Substitutions in a minibinder against a mycobacterial DUF4352 protein

The starting design was a 68-residue minibinder, modelled with its β-strands lying against a helical segment and nearby loops of a DUF4352 domain-containing protein from Mycobacteriaceae. All structures and binding outcomes described here were computed, and none has experimental support.

Target sequence: MITKVLLPLGFITSLLSACGGGGPSESHPTLIHVGGTGGGAETKVVTAQDGEPGAVGQQVHDGDLAFVVTRVSDAGTVGDVANPALQASATGTFVVVHLEVLNLGQGMRSFLGDEQKLKDATGKEYAPDSMANILARNAEQLEPGAELGPGAQKRSVLVYDVPRGTVPKEIDLHSDYNSKGTRVVLG

Starting binder sequence: EFNEDIDVKELKDKDGKVKFVIKGFSNISVLQDGNKYLAIAERDGEEYKILIKMDDPGNAKVKLVKIQ

Binder residues L31, L38, K49, L51 and V65 together covered the target helix at S130, M131, I134, L135 and N138. Binder I40 and I67 met the target loop at L86 and A85, respectively, and K49 hydrogen-bonded to the backbone of target Q87. Salt bridges joined binder D33 to target R137 and binder K36 to target D114. Every substitution below was made in the binder, on the best design up to that point (the current lead).

(1) I67V shortened a loop residue that rested against target A85. Carrying it, the modelled complex appeared more stable than the starting one, and the variant became the current lead. V67 reached target P84 as well as A85, although binder L51 lost contact with target M131. The compact branched side chain probably fitted more closely against this loop.

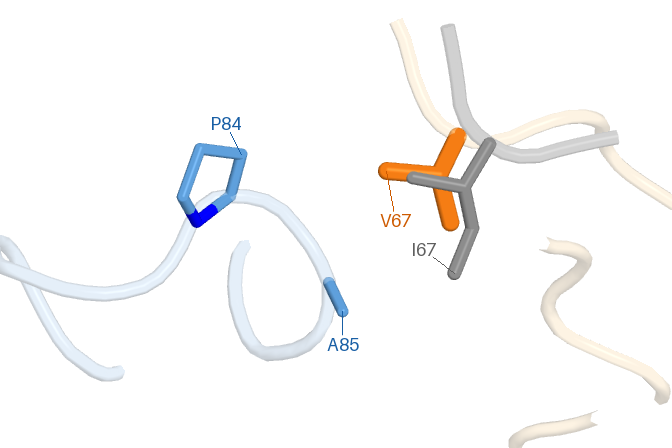
I67V beside target P84 and A85, with the old side chain in gray, the new one in orange and target residues in blue. These views use one predicted model apiece and draw its polar contacts as dashes; the text goes by what most predictions agree on, which may be fewer bonds.

(2) L31E and K49Q replaced a strand 3 leucine touching target I134 and N138 and a strand 5 lysine touching M131 and the Q87 backbone. Their predicted effect on binding was strongly unfavorable, and neither was kept. The binder shifted, with E31 forming a salt bridge to target R137 and a hydrogen bond to N138, and Q49 bonding to the A85 and Q87 backbones. These polar contacts may not have repaid the cost of placing a charge against hydrophobic I134, but neither substitution was tested alone.

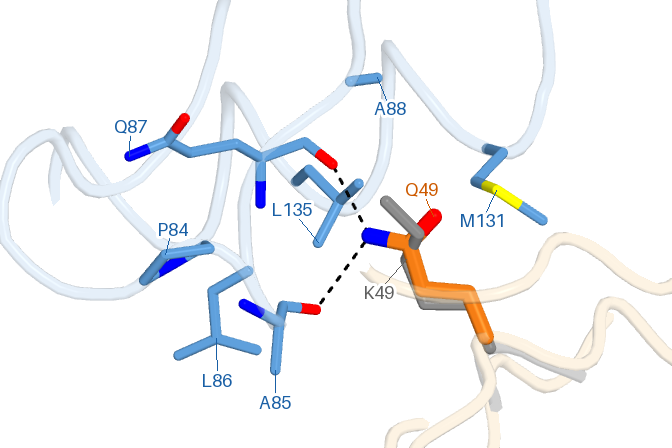
K49Q with target residues P84 to A88, M131 and L135.

(3) L38V trimmed a strand 4 residue lying against target M131, I134 and L135, while E47Q neutralized a strand 5 residue that grazed A85. The variant was predicted to gain affinity, and both substitutions were carried forward. V38 kept M131 and I134 but gave up L135, Q47 stayed peripheral, and binder L51 regained target M131. A smaller residue may have let the sheet settle onto the helix, though removing the charge could also have contributed.

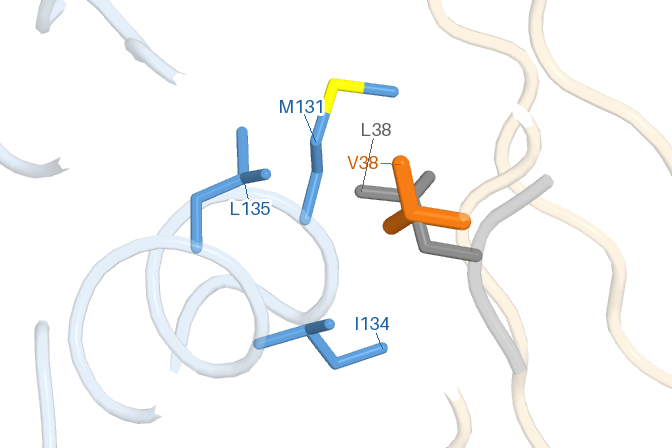
L38V facing target M131, I134 and L135.

(4) I40M altered a strand 4 contact with target A85 and L86, and K49T replaced the lysine spanning A85, M131 and the Q87 backbone. This variant was expected to bind more weakly than the current lead and was set aside. M40 kept the same partners, T49 retained M131 but hydrogen-bonded to the A85 backbone instead, and binder L31 lost target I134. Threonine's shorter reach or methionine's flexibility could have been responsible.

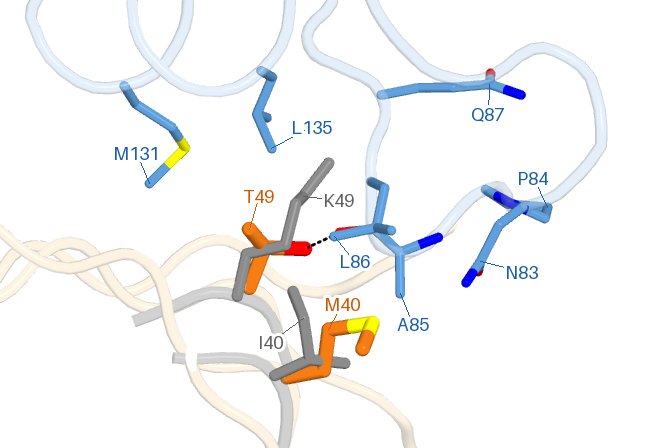
K49T and I40M near target residues N83 to Q87, M131 and L135.

(5) D33W put a large aromatic residue on strand 3, where aspartate had touched target I134 and paired with R137. The computed verdict on binding was strongly unfavorable, and the current lead stood. The variant could not be placed reliably on the target, so its contacts offered no explanation. Tryptophan was perhaps hard to accommodate among the surrounding side chains.

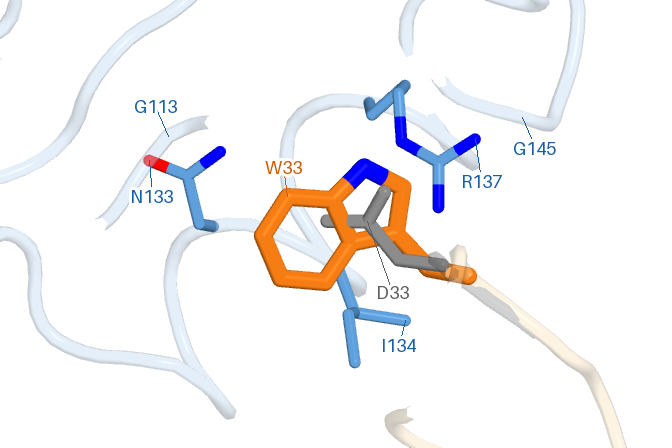
D33W, superimposed on the earlier design's pose, with target G113, N133, I134, R137 and G145.

(6) L51V and K53T shortened two strand 5 residues, the first lying against target S130 and M131 and the second only brushing S130. In the prediction, the pair seemed to hurt binding badly, and it was dropped. V51 retained only M131 and T53 made no lasting contact, although binder K36 added packing against target D114. Reduced coverage of the helix was a plausible cause.

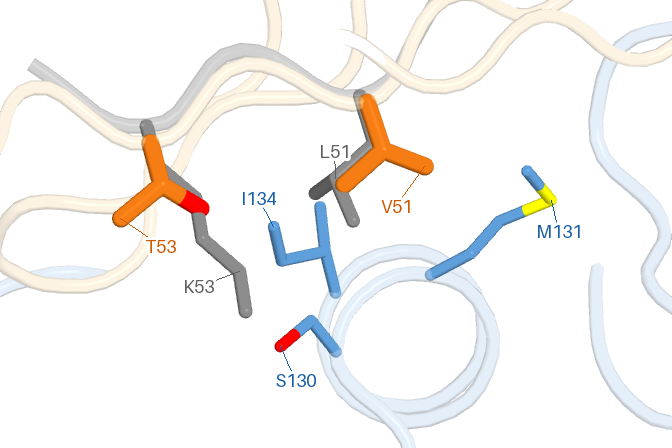
L51V and K53T opposite target S130, M131 and I134.

(7) K53H changed only the lysine that brushed target S130. With it, the modelled complex appeared about as stable as the current lead, which was retained. H53 had no persistent target contact. The lysine therefore seemed dispensable, pointing toward L51V as the liability in variant 6, although threonine need not behave like histidine.

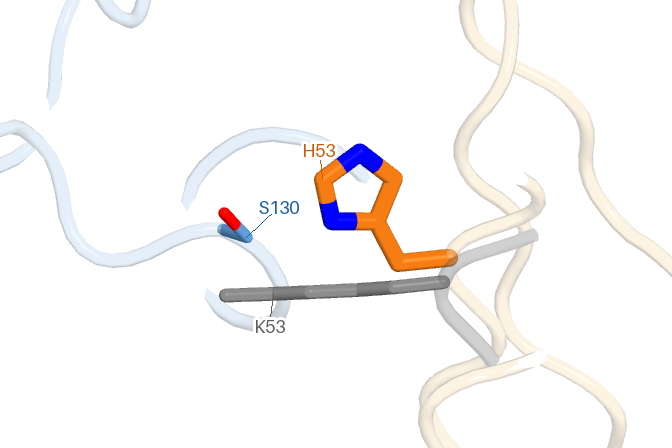
K53H near target S130.

(8) K36Y replaced the strand 4 lysine that formed a salt bridge with target D114 and a hydrogen bond with S130. Its computed effect on binding was unfavorable, and it was not adopted. Y36 hydrogen-bonded to D114 and lay against S130 without bonding to it. The long, rigid aromatic side chain may have suited this polar edge poorly.

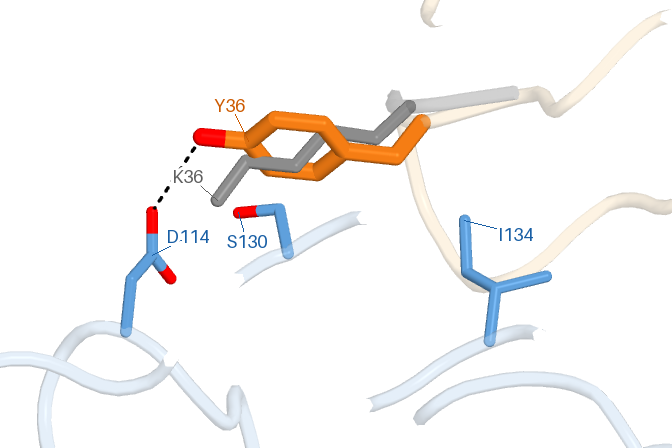
K36Y with target D114, S130 and I134.

(9) Y37M changed a strand 4 residue in marginal contact with target I134, and K49V removed the lysine that reached A85, M131 and the Q87 backbone. The variant was predicted to lose much of its affinity and was discarded. No dependable binding arrangement emerged. Valine cannot donate a side-chain hydrogen bond, which may have mattered, but Y37M could also have disturbed the sheet.

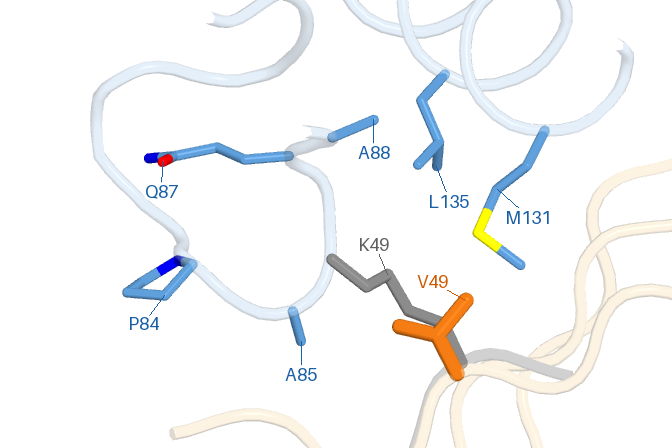
K49V, overlaid on the earlier design's pose, with target P84, A85, Q87, A88, M131 and L135.

(10) Q32Y enlarged a strand 3 residue that skimmed target R137 and P144. The variant was expected to bind about as tightly as the current lead and was not carried forward. Y32 rested on target G145, and binder K36 added packing against target D114. These contacts at the rim apparently contributed little.

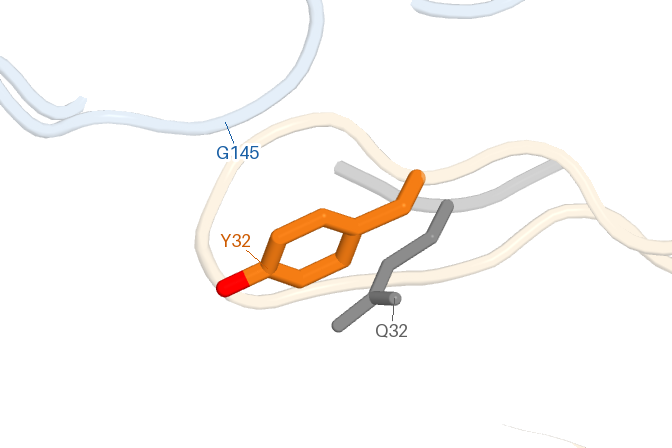
Q32Y beside target G145.

(11) D33E lengthened the acidic residue contacting target I134 and R137, while I50L changed a strand 5 residue that scarcely reached M131. The predicted verdict on binding was unfavorable, and both were rejected. E33 preserved the packing and the R137 salt bridge, and L50 remained marginal, so the contacts did not explain the loss.

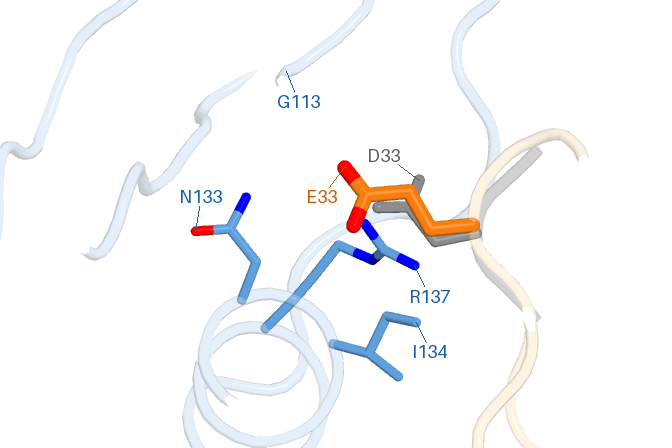
D33E among target G113, N133, I134 and R137.

(12) D33L exchanged the same aspartate, with its target I134 contact and R137 salt bridge, for an aliphatic residue. It seemed to hurt modelled binding severely, and the current lead was unchanged. The binder's placement became uncertain. Leucine may have sacrificed the charge pairing without supplying enough packing in return.

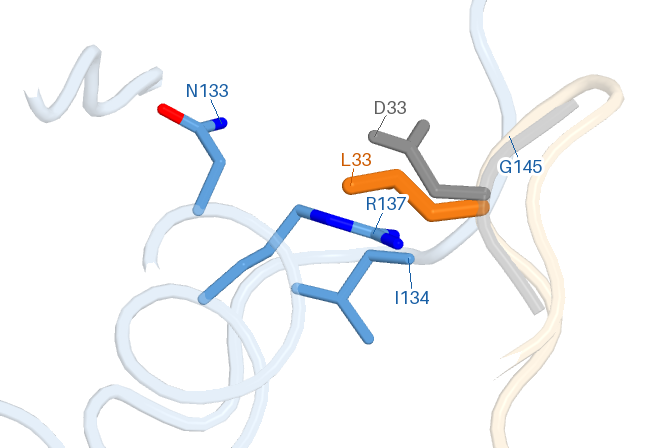
D33L, superimposed on the earlier design's pose, with target N133, I134, R137 and G145.

(13) Q47L replaced the glutamine grazing target A85, and V67L enlarged the valine set against P84 and A85. Carrying both, the modelled complex appeared far less stable than the current lead, and neither was kept. The prediction did not settle on a trustworthy pose. A size preference at position 67 would agree with variant 1, but the effect of Q47L could not be separated.

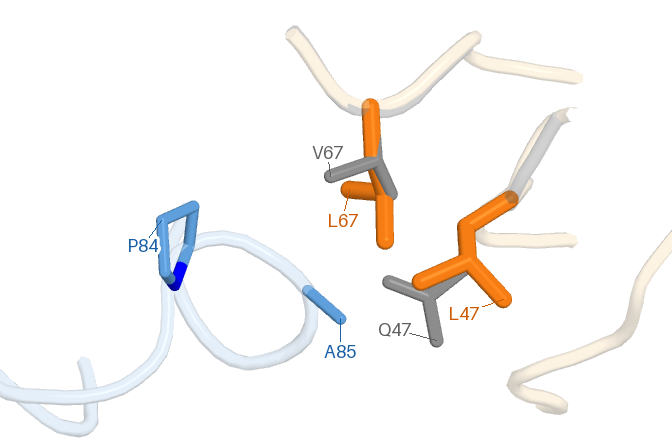
V67L and Q47L, overlaid on the earlier design's pose, near target P84 and A85.

(14) E1S changed the N-terminal residue, which had no stable target contact, and K36H replaced the lysine bonded to target D114 and S130. Their predicted effect on binding was favorable, and the variant became the current lead. S1 stayed clear of the target, while H36 only lightly touched D114, S130 and I134. The salt bridge thus seemed unnecessary, but the contacts did not explain the gain or show which substitution produced it.

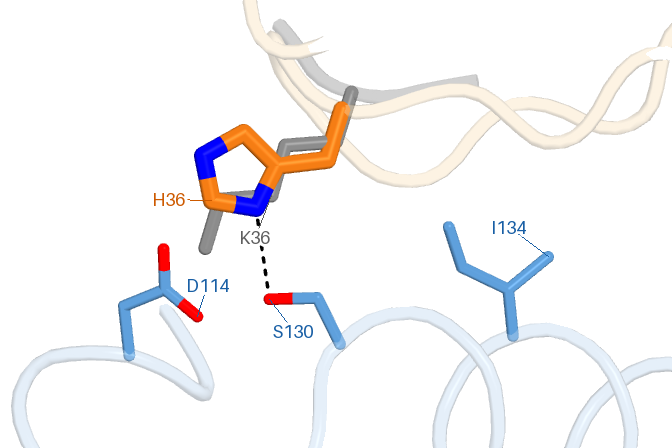
K36H with target D114, S130 and I134.

(15) K53Y replaced the lysine at the fringe of target S130, and V67A cut back the valine touching P84 and A85. The variant was predicted to lose affinity sharply and was dropped. Y53 found no steady partner and A67 lost P84, although binder H36 moved against target S130. Alanine was probably too small to cover the loop, though the tyrosine may have carried its own cost.

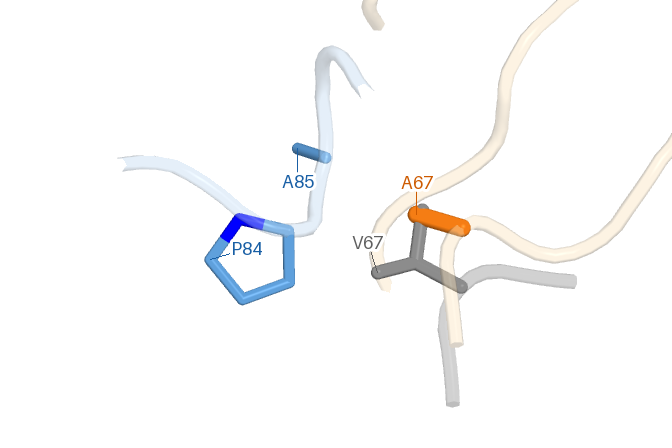
V67A beside target P84 and A85.

(16) D33V removed the aspartate that touched target I134 and paired with R137, and K53L replaced the lysine near S130. The variant was expected to bind far more weakly than the current lead, which stood. The binder shifted, bringing V33 against target I134, L135 and N138 and L53 against I134. Binder L31 left the helix for target L86, and V38 lost target M131. New contacts from binder F2 and H36 apparently did not compensate for the disrupted packing.

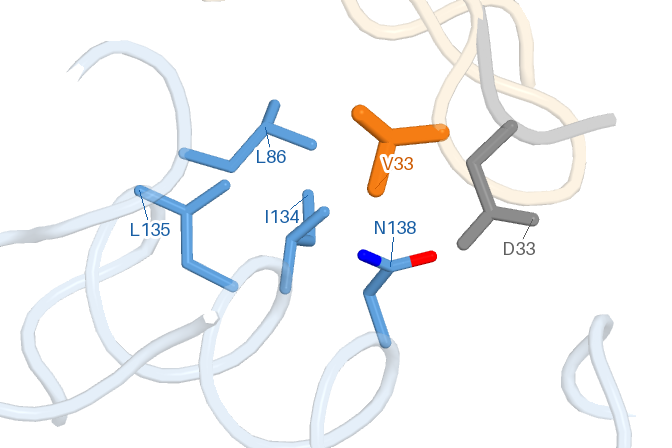
D33V, with the old binder superimposed on the new pose, among target L86, I134, L135 and N138.

(17) D33W again replaced the aspartate contacting target I134 and R137, now in a binder carrying S1 and H36. The computed verdict on binding was favorable, and the variant became the current lead. W33 hydrogen-bonded to the backbone of target F111 and nestled among F111, L112, G113, N133, R137, A146 and L158. The indole's broad surface and NH donor probably outweighed the lost salt bridge. Only E1S and K36H distinguished this design from variant 5, and the nearby change at position 36 was the likelier reason that tryptophan now fitted.

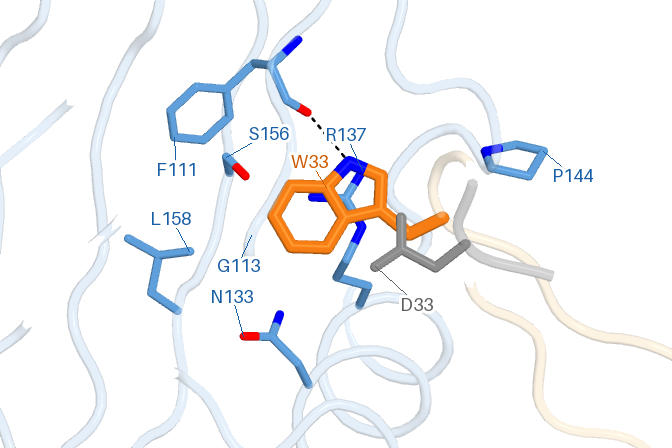
D33W with target F111, G113, N133, R137, P144, S156 and L158.

(18) W33D and V38L restored two starting residues, replacing the tryptophan beside target F111 and the valine on M131 and I134. The pair seemed to hurt predicted binding and was not adopted. D33 recovered the R137 salt bridge and L38 regained L135, but the tryptophan's wider contacts vanished and binder D55 lay near the like-charged target D114. The loss was consistent with variants 3 and 17, although it could not be divided between the two reversions.

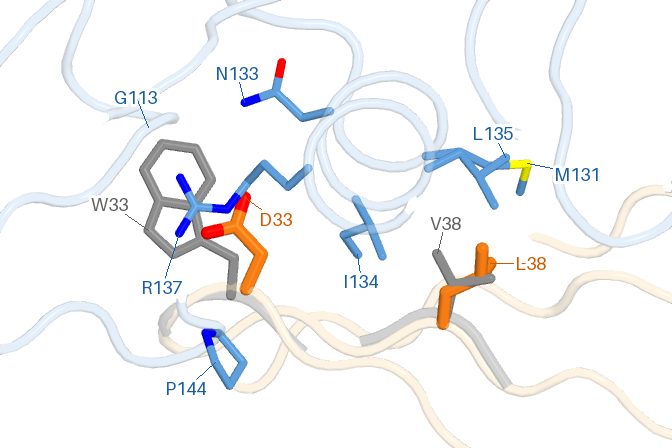
W33D and V38L with target G113, M131, N133, I134, L135, R137 and P144.

The best design overall was variant 17, carrying E1S, D33W, K36H, L38V, E47Q and I67V. It was predicted to bind far better than the starting design, with a confidently modelled interface.

Final binder sequence: SFNEDIDVKELKDKDGKVKFVIKGFSNISVLQWGNHYVAIAERDGEQYKILIKMDDPGNAKVKLVKVQ

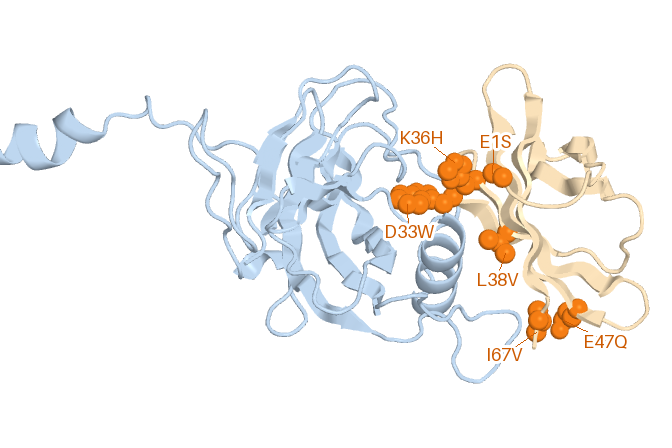
The final complex, with the target in pale blue, the binder in pale orange and side chains that differ from the start as orange spheres.

The predictions favored an aliphatic binder surface of L31, V38, L51 and V65 over the target helix around M131 and I134. At the target loop from P84 to Q87, they favored binder I40, a long hydrogen-bond donor at position 49, and valine at position 67. Tryptophan at binder position 33 extended the interface toward target F111 and L158, but was favored only alongside S1 and H36, the latter hydrogen-bonding to target S130 in the final model. Without those two, aspartate was the best residue tried there. Binder positions 32 and 53 each tolerated a single substitution without gain. The predictions disfavored leucine at position 33 and tyrosine at 36. On the weaker evidence of paired substitutions, they also disfavored an acidic residue at 31, valine or glutamate at 33, shorter side chains at 49 or 51, and leucine or alanine at 67.